Target, phage tail protein E from Paracoccaceae (possibly a single domain): MAKMNTIQLADPLKTDSGKPITELEIMKPTSGALRGLQLAMLQAQDVNQLAKLLPRITRPALTSDQVWELDPADLAAIANRVSLFFMTRDQLAMIQIEHQPG

Starting nanobody, numbered sequentially rather than by an antibody scheme: EVQLVESGGGVVQPGGSLRLSCAASGSIFDIIAMAWYRQAPGKQRELVALISSSGKIKSADSVKGRFTISRVNAKDTVYLQMNSLRPEDTALYYCYMFTLGEGFFYDYWGQGTLVTVSS

Here is the predicted structure of the unmutated complex.
């Protein structure tokens, strides 16, 4: 799995199991995953719209409460990653090249 | 499991030509791009040429007009035709593939094929 789907949380989320969530895998959503959401507000990184989207596209799947518990810096990083997923396949191809592994 | 198998590397004289090929095998998701990278000793790996699934091409300035990337869609095979080779083209050449499946991106690297350009 490419690095594009993965975000490391600077401030891990606590869980009932005691094992904190330190890393999220974020899926590129289909149009169906956007159902009931406002695309223009998602593109503007509206926090309320993101909080509705993230439970649908994260692994592990975040609960609504967990989204609101994210450190703001982590939420911003996640929002930026989601914004990349709205790019075309050609644009994604070009971004992957520019962010080549080290 | 997806594998990239490269061939066509070797030793050639300056001004010579080589054709690299890379065949992808396994259960392959939708290909976003295939590319060739190269790494010379002591240098960072650099993009040589990329071809997207729609056929858009990007090439490094240092190889434009000399190297041509192409793809055979039905066989998931990518080629690099290298003409007018120069000693500075000496490097290990890697095949790269970038795919999207069920919301997740995957990248794959070949093992590399050595190209040596010397007199």
């Amino acid at each position: 799995m490419a690095k594009m789907n993965t975000i490391q949380l600077a401030d891990p989320l606590k869980t009932d199991s005691g094992k904190p969530i330190t890393e999220l895998e974020i899926m590129k959503p289909t149009s169906g995953a956007l159902r009931g959401l406002q695309l223009a507000m998602l593109q503007a990184q509206d926090v309320n719209q993101l909080a509705k989207l993230l439970p649908r596209i994260t692994r592990p799947a975040l609960t609504s409460d967990q989204v609101w518990e994210l450190d703001p810096a982590d939420l911003a990083a996640i929002a930026n990653r989601v914004s990349l997923f709205f790019m075309t396949r050609d644009q994604l191809a070009m971004i992957q090249i520019e962010h080549q592994p080290g | 499991e997806v594998q990239l198998v490269e061939s066509g590397g070797g030793v050639v004289q300056p001004g010579g030509s080589l054709r690299l090929s890379c065949a992808a095998s396994g259960s392959i998701f939708d290909i976003i791009a295939m590319a060739w990278y190269r790494q010379a000793p002591g240098k960072q790996r650099e993009l040589v040429a990329l071809i997207s699934s729609s056929g858009k091409i990007k090439s490094a300035d240092s190889v434009k007009g000399r190297f041509t990337i192409s793809r055979v869609n039905a066989k998931d095979t990518v080629y690099l035709q290298m003409n007018s080779l120069r000693p500075e083209d000496t490097a290990l050449y890697y095949c790269y593939m970038f795919t999207l499946g069920e919301g997740f991106f995957y990248d794959y690297w070949g093992q590399g094929t050595l190209v040596t350009v010397s007199s």

All structures and binding effects here come from computation, not measurement.

## Mutant 1: F98->H and F105->W

Both substitutions are in CDR3 of the starting nanobody, the first parent. F98 rests against target M4 and Q96. F105 packs against target M4, K28, F85 and L92, with backbone hydrogen bonds to A2 and N5.

The predicted binding call for the pair is a large loss, so the parent stays. No reliable pose emerges. A more polar ring at 98 or a bulkier one at 105 could disturb this largely nonpolar patch, but their effects cannot be separated.

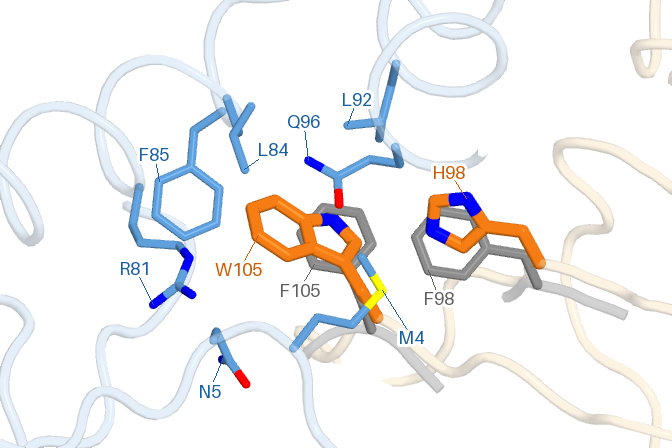
F98->H and F105->W near target M4, F85, L92 and Q96, with old side chains gray, new ones orange and target residues blue. In every panel, a dashed line is a polar contact in that particular model; the discussion ignores those that don't recur across predictions.

## Mutant 2: Y96->K and L100->Q

In CDR3, Y96 packs against and hydrogen-bonds to target Q96, while L100 lies against target K28.

If the binder takes on both, its engagement will likely be severely impaired, and neither is kept. K96 only grazes target I97, and Q100 only grazes target R89. Binder L47 and L50 also slip off target I97. Trading two packing side chains for flexible, polar ones may unsettle the wider interface.

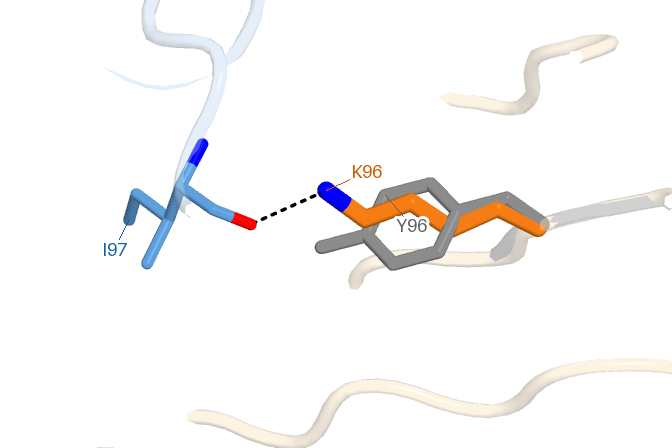
Y96->K near target I97, with the old binder laid onto the new pose.

## Mutant 3: D107->T

D107, late in CDR3, sits against target A2.

D107->T probably makes a much worse binder and is dropped. The model finds no dependable pose. One small contact hardly explains this, though the aspartate may help shape the loop.

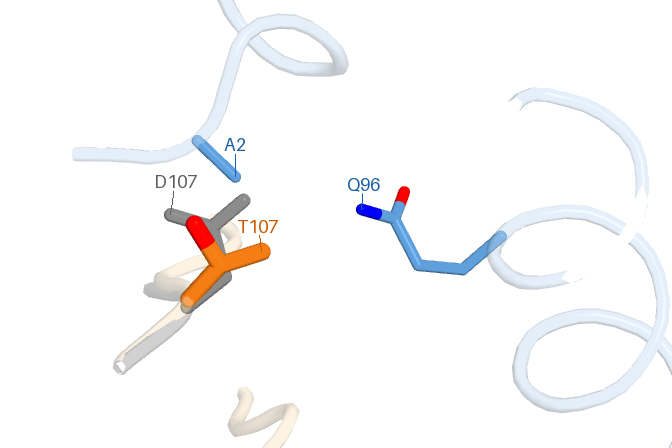
D107->T near target A2 and Q96, with the mutant laid onto the parent's pose.

## Mutant 4: F105->E

This substitution replaces the CDR3 ring that sits among target M4, K28, F85 and L92.

With F105->E, the binder's predicted hold loosens sharply, and F105 stays. The complex cannot be placed with confidence. Burying a carboxylate among nonpolar side chains is probably too costly, even with target K28 nearby.

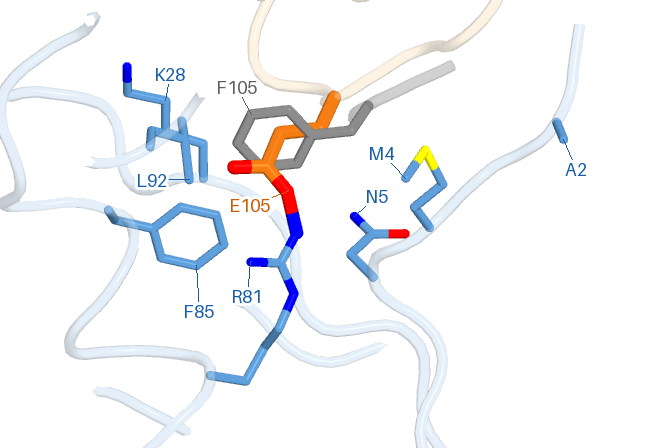
F105->E near target M4, K28, F85 and L92.

## Mutant 5: F105->L

Leucine takes the place of the same ring, in the residue whose backbone bonds to target A2 and N5.

The computed call for F105->L is a large loss, leaving the parent unchanged. L105 touches target M4, L84 and F85 and keeps the N5 bond, but loses K28, L92 and the A2 bond. Binder L47 and L50 leave target I97. Hydrophobicity alone seems insufficient here, and the ring's size and flat shape probably matter too.

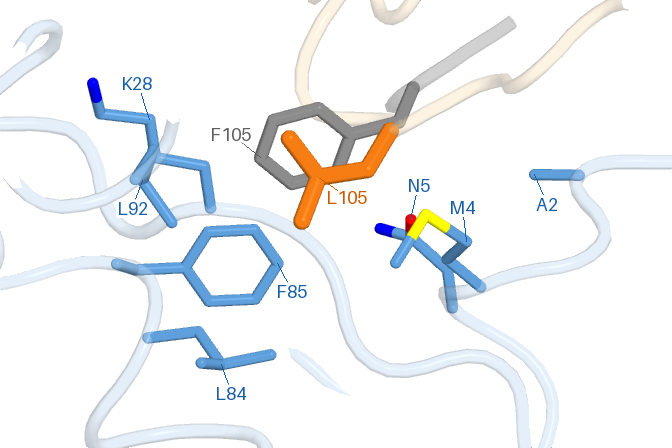
F105->L near target M4, L84, F85 and L92.

## Mutant 6: Y106->T

Y106 in CDR3 lies against the target's first residue, M1.

If the binder adopts Y106->T, engagement is expected to be badly impaired, so Y106 remains. T106 still touches target M1, while binder F104 loses target R59 and a few contacts form elsewhere. These changes do not clearly account for so large a loss.

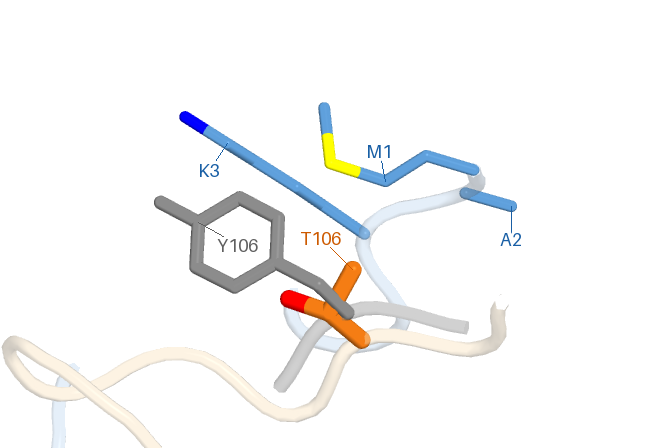
Y106->T beside target M1, A2 and K3.

## Mutant 7: F104->M

The CDR3 residue F104 spans target M1, N5, M27 and R59.

F104->M is probably a worse binder and is not carried forward. M104 retains target N5 and M27 but misses M1 and R59, and binder F105 loses its backbone bond to target A2. A narrow, flexible chain apparently covers less of this surface than a ring does.

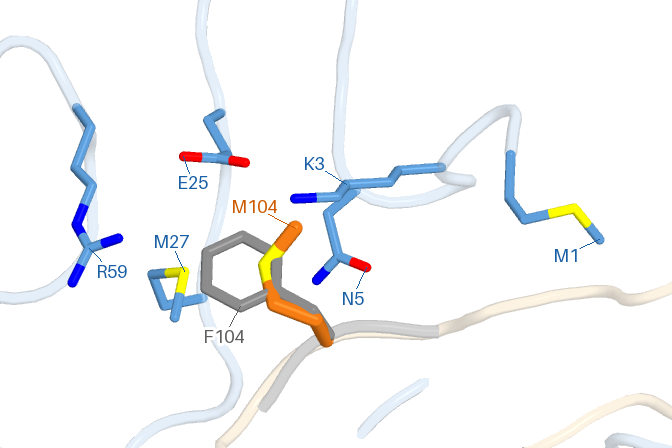
F104->M near target M1, N5, M27 and R59.

## Mutant 8: F98->L

The substitution falls on the CDR3 ring that contacts target M4 and Q96.

With F98->L, the modelled hold loosens, and the parent is retained. L98 reaches target Q96 but not M4, and binder Y96 loses its hydrogen bond to target Q96. New contacts elsewhere, including a salt bridge from binder K58 to target E98, do not compensate. Leucine may be too short to fill the site.

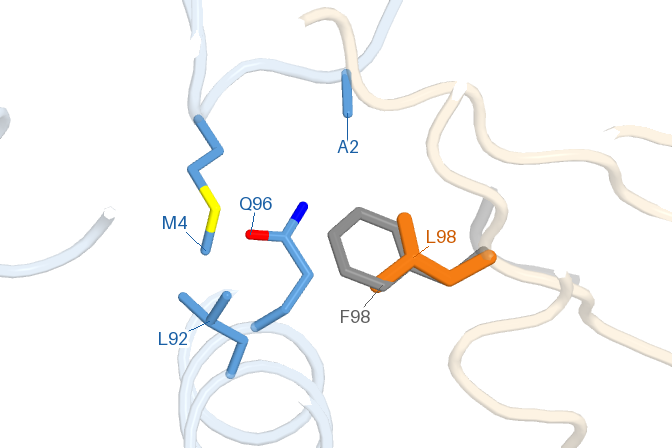
F98->L near target M4, L92 and Q96.

## Mutant 9: D30->N and F105->Y

D30 in CDR1 forms a salt bridge with target R89. F105 in CDR3 occupies the patch around target M4, F85 and L92.

The predicted call is a large loss, and both are discarded. The pose shifts: N30 has no stable partner, and Y105 lands on target M87 and I95. The missing charge, the added hydroxyl or both could be responsible.

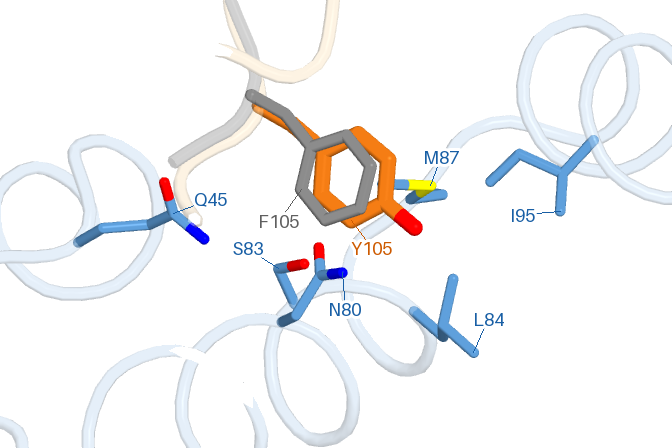
F105->Y near target M87 and I95, with the old binder laid onto the new pose.

## Mutant 10: D30->E and S52->T

D30 in CDR1 pairs with target R89, and S52 in CDR2 hydrogen-bonds to target D90.

If the binder takes on both, its engagement will likely be enhanced, and this mutant becomes the parent. E30 keeps the salt bridge, while T52 keeps the hydrogen bond and also packs against target D90. In the framework, Y37 trades packing on target Q100 for hydrogen bonds to it and to the I97 backbone, and R45 meets target G102. Each substitution preserves a polar group while adding a carbon, which may improve the fit, but neither can be credited alone.

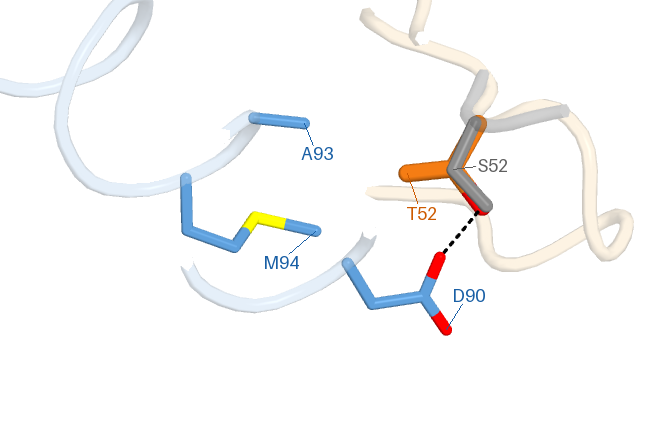
S52->T near target D90, A93 and M94.

## Mutant 11: E30->D and L100->Q

In the new parent, E30 in CDR1 bridges to target R89, and L100 in CDR3 packs against target K28 and R89.

The pair probably gives a much worse binder, so E30 and L100 stay. D30 still makes the salt bridge, but Q100 merely brushes both target residues. Leucine may suit the nonpolar stems of lysine and arginine better. That would also fit mutant 2, although neither mutant isolates L100->Q.

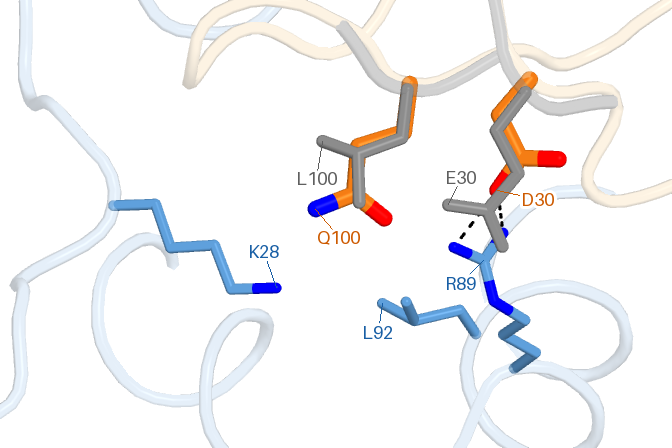
E30->D and L100->Q near target K28, R89 and L92.

## Mutant 12: G103->L

G103 in CDR3 has no side chain and makes backbone hydrogen bonds to target N5 and K28.

With G103->L, the predicted hold tightens, and this mutant is the next parent. L103 gives up the N5 bond, keeps the K28 bond and packs against target M27. Binder I32 and F98 also gain target L92. Covering the methionine with a nonpolar side chain plausibly outweighs the lost bond.

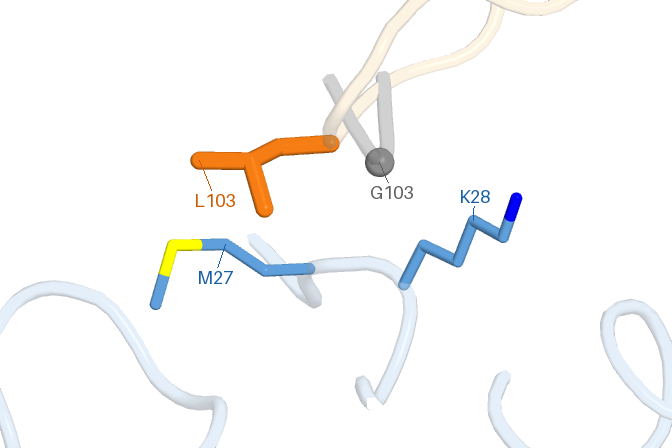
G103->L beside target M27 and K28.

## Mutant 13: F98->Y

F98 in CDR3 now contacts target M4, L92 and Q96.

The computed call for F98->Y is a large loss, and the parent stands. Y98 touches the same three residues, but binder A35 and Y37 stop packing on target I97, and T52 stops packing on target D90. The hydroxyl may not fit without nudging the rest of the binder out of place.

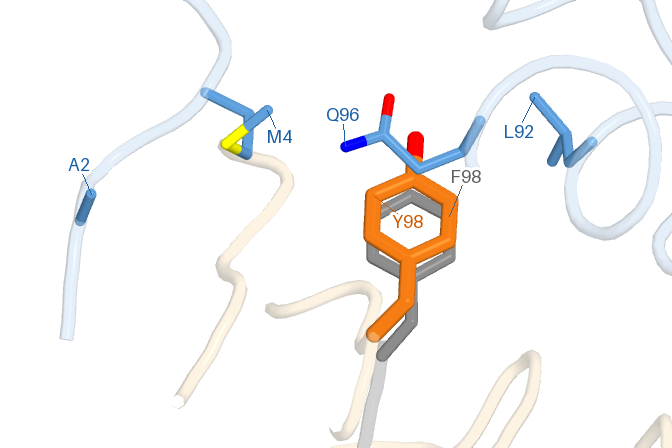
F98->Y near target M4, L92 and Q96.

## Mutant 14: S54->R

S54 in CDR2 hydrogen-bonds to target D90.

If the binder acquires S54->R, engagement will likely be greatly impaired, so serine is kept. No convincing pose is found. Arginine complements aspartate in charge, but it may be too long for a spot where a small hydroxyl already reaches.

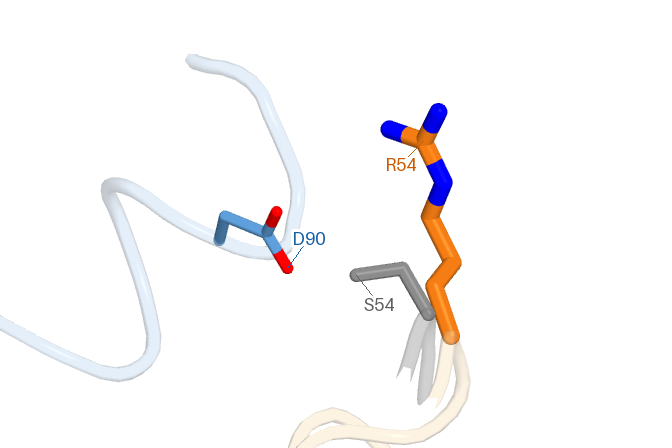
S54->R near target D90, with the mutant laid onto the parent's pose.

## Mutant 15: K56->R and F98->Y

K56 in CDR2 lies against target D90 and M94, and F98 in CDR3 against target M4, L92 and Q96.

Together they probably make a far worse binder, and neither is adopted. R56 scarcely reaches target D90. Y98 keeps the ring's contacts, but binder F104 loses target M1 and R59. Since F98->Y alone gives a large predicted loss, this says little about K56->R.

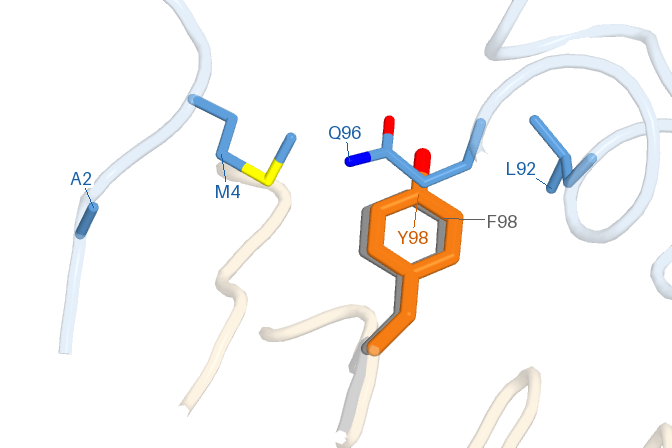
F98->Y beside target A2, M4, L92 and Q96.

## Mutant 16: F98->W

Tryptophan replaces the CDR3 phenylalanine facing target M4, L92 and Q96.

With F98->W, the hold is predicted to loosen greatly, and F98 remains. W98 keeps all three contacts and adds target A93, yet binder A35 and Y37 lose target I97. Taken with the leucine and tyrosine mutants, this suggests a site closely sized for phenylalanine.

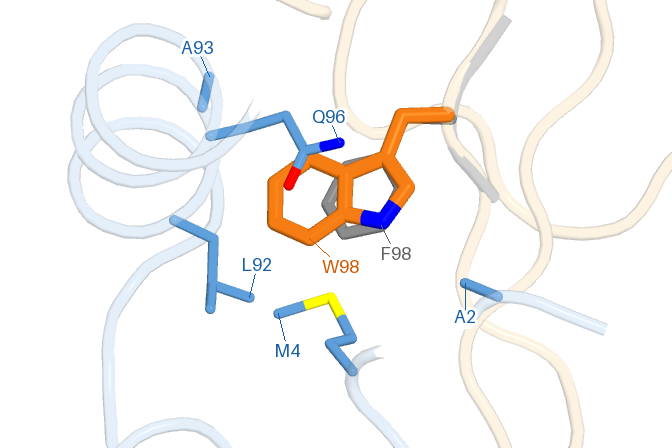
F98->W near target M4, L92, A93 and Q96.

## Mutant 17: E102->Y and Y106->F

Both positions are in CDR3, where E102 just brushes target K28 and Y106 rests on target M1.

The predicted call is a large loss, so the parent is unchanged. There is no trustworthy pose. Losing the negative charge near target K28 or the hydroxyl at 106 might matter, but the contacts do not settle it.

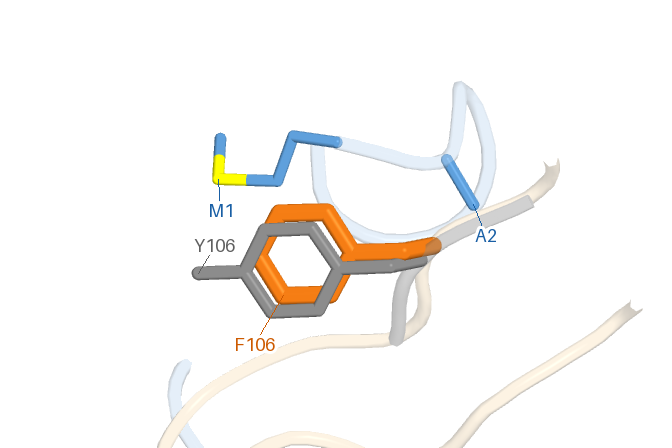
Y106->F near target M1 and A2, with the mutant laid onto the parent's pose.

## Mutant 18: F104->V

In this parent, F104 in CDR3 covers target M1, N5, E25, M27 and R59.

If the binder takes on F104->V, engagement will likely be heavily impaired, and the substitution is dropped. V104 keeps target N5 and M27 and picks up K3, but loses the other three. Binder F105 and D107 both leave target A2. Valine seems too short to span the surface.

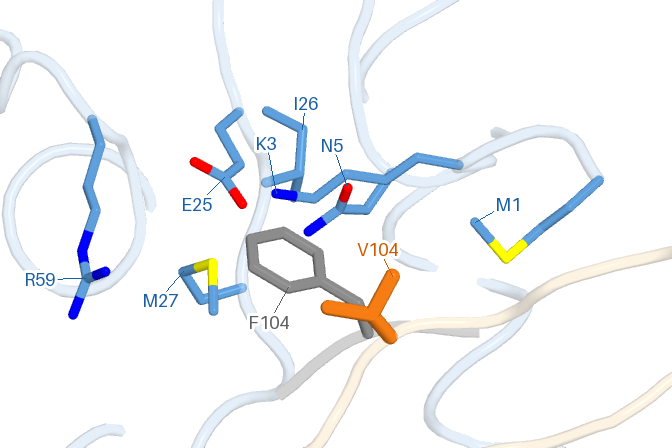
F104->V near target M1, K3, N5, M27 and R59.

## Mutant 19: F104->T

Threonine replaces the same CDR3 ring, which stretches from target M1 to M27 and R59.

F104->T probably gives a much worse binder, and F104 stays. The modelling yields no secure pose. Threonine is as short as valine and more polar, consistent with a need for a broad nonpolar side chain.

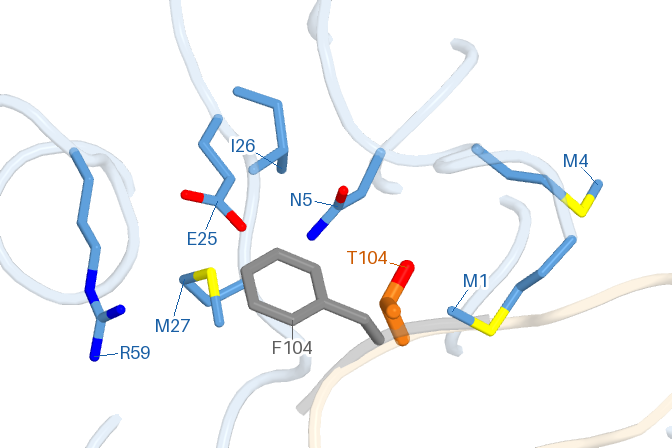
F104->T near target M1, N5, M27 and R59.

## The resulting design

The best design is mutant 12, carrying D30->E, S52->T and G103->L. It is predicted to bind far better than the start, with a confidently modelled interface.

Its sequence: EVQLVESGGGVVQPGGSLRLSCAASGSIFEIIAMAWYRQAPGKQRELVALITSSGKIKSADSVKGRFTISRVNAKDTVYLQMNSLRPEDTALYYCYMFTLGELFFYDYWGQGTLVTVSS

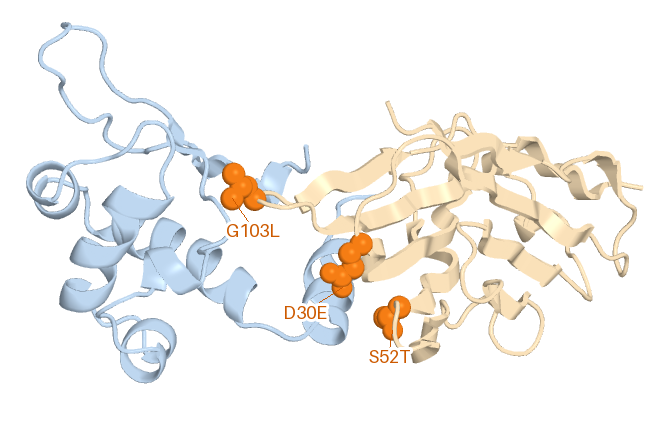
The whole final complex, with the target pale blue, the binder pale orange and the side chains that differ from the start as orange spheres.

## What the target wants

The predictions favor three CDR3 phenylalanines: F98 against target M4, L92 and Q96, F104 across target M1, M27 and R59, and F105 among target M4, L84, F85 and L92. Leucine at binder 103 usefully covers target M27, while the loop's backbone bonds to target A2, N5 and K28.

Along the target's helix from R89 to E98, they favor an acidic residue at binder 30 facing R89 and small hydroxyl side chains at binder 52 and 54 facing D90, with E30 and T52 supported only as a pair. Binder A35, Y37, L47, L50 and Y96 surround target I97, and several predicted losses come with fewer contacts there.

The predictions argue against smaller side chains at any of the three phenylalanines, larger rings at 98, a negative charge at 105, arginine at 54, and threonine at 106 or 107. Lysine at 96 and glutamine at 100 are also suspect, though they appear only in double mutants.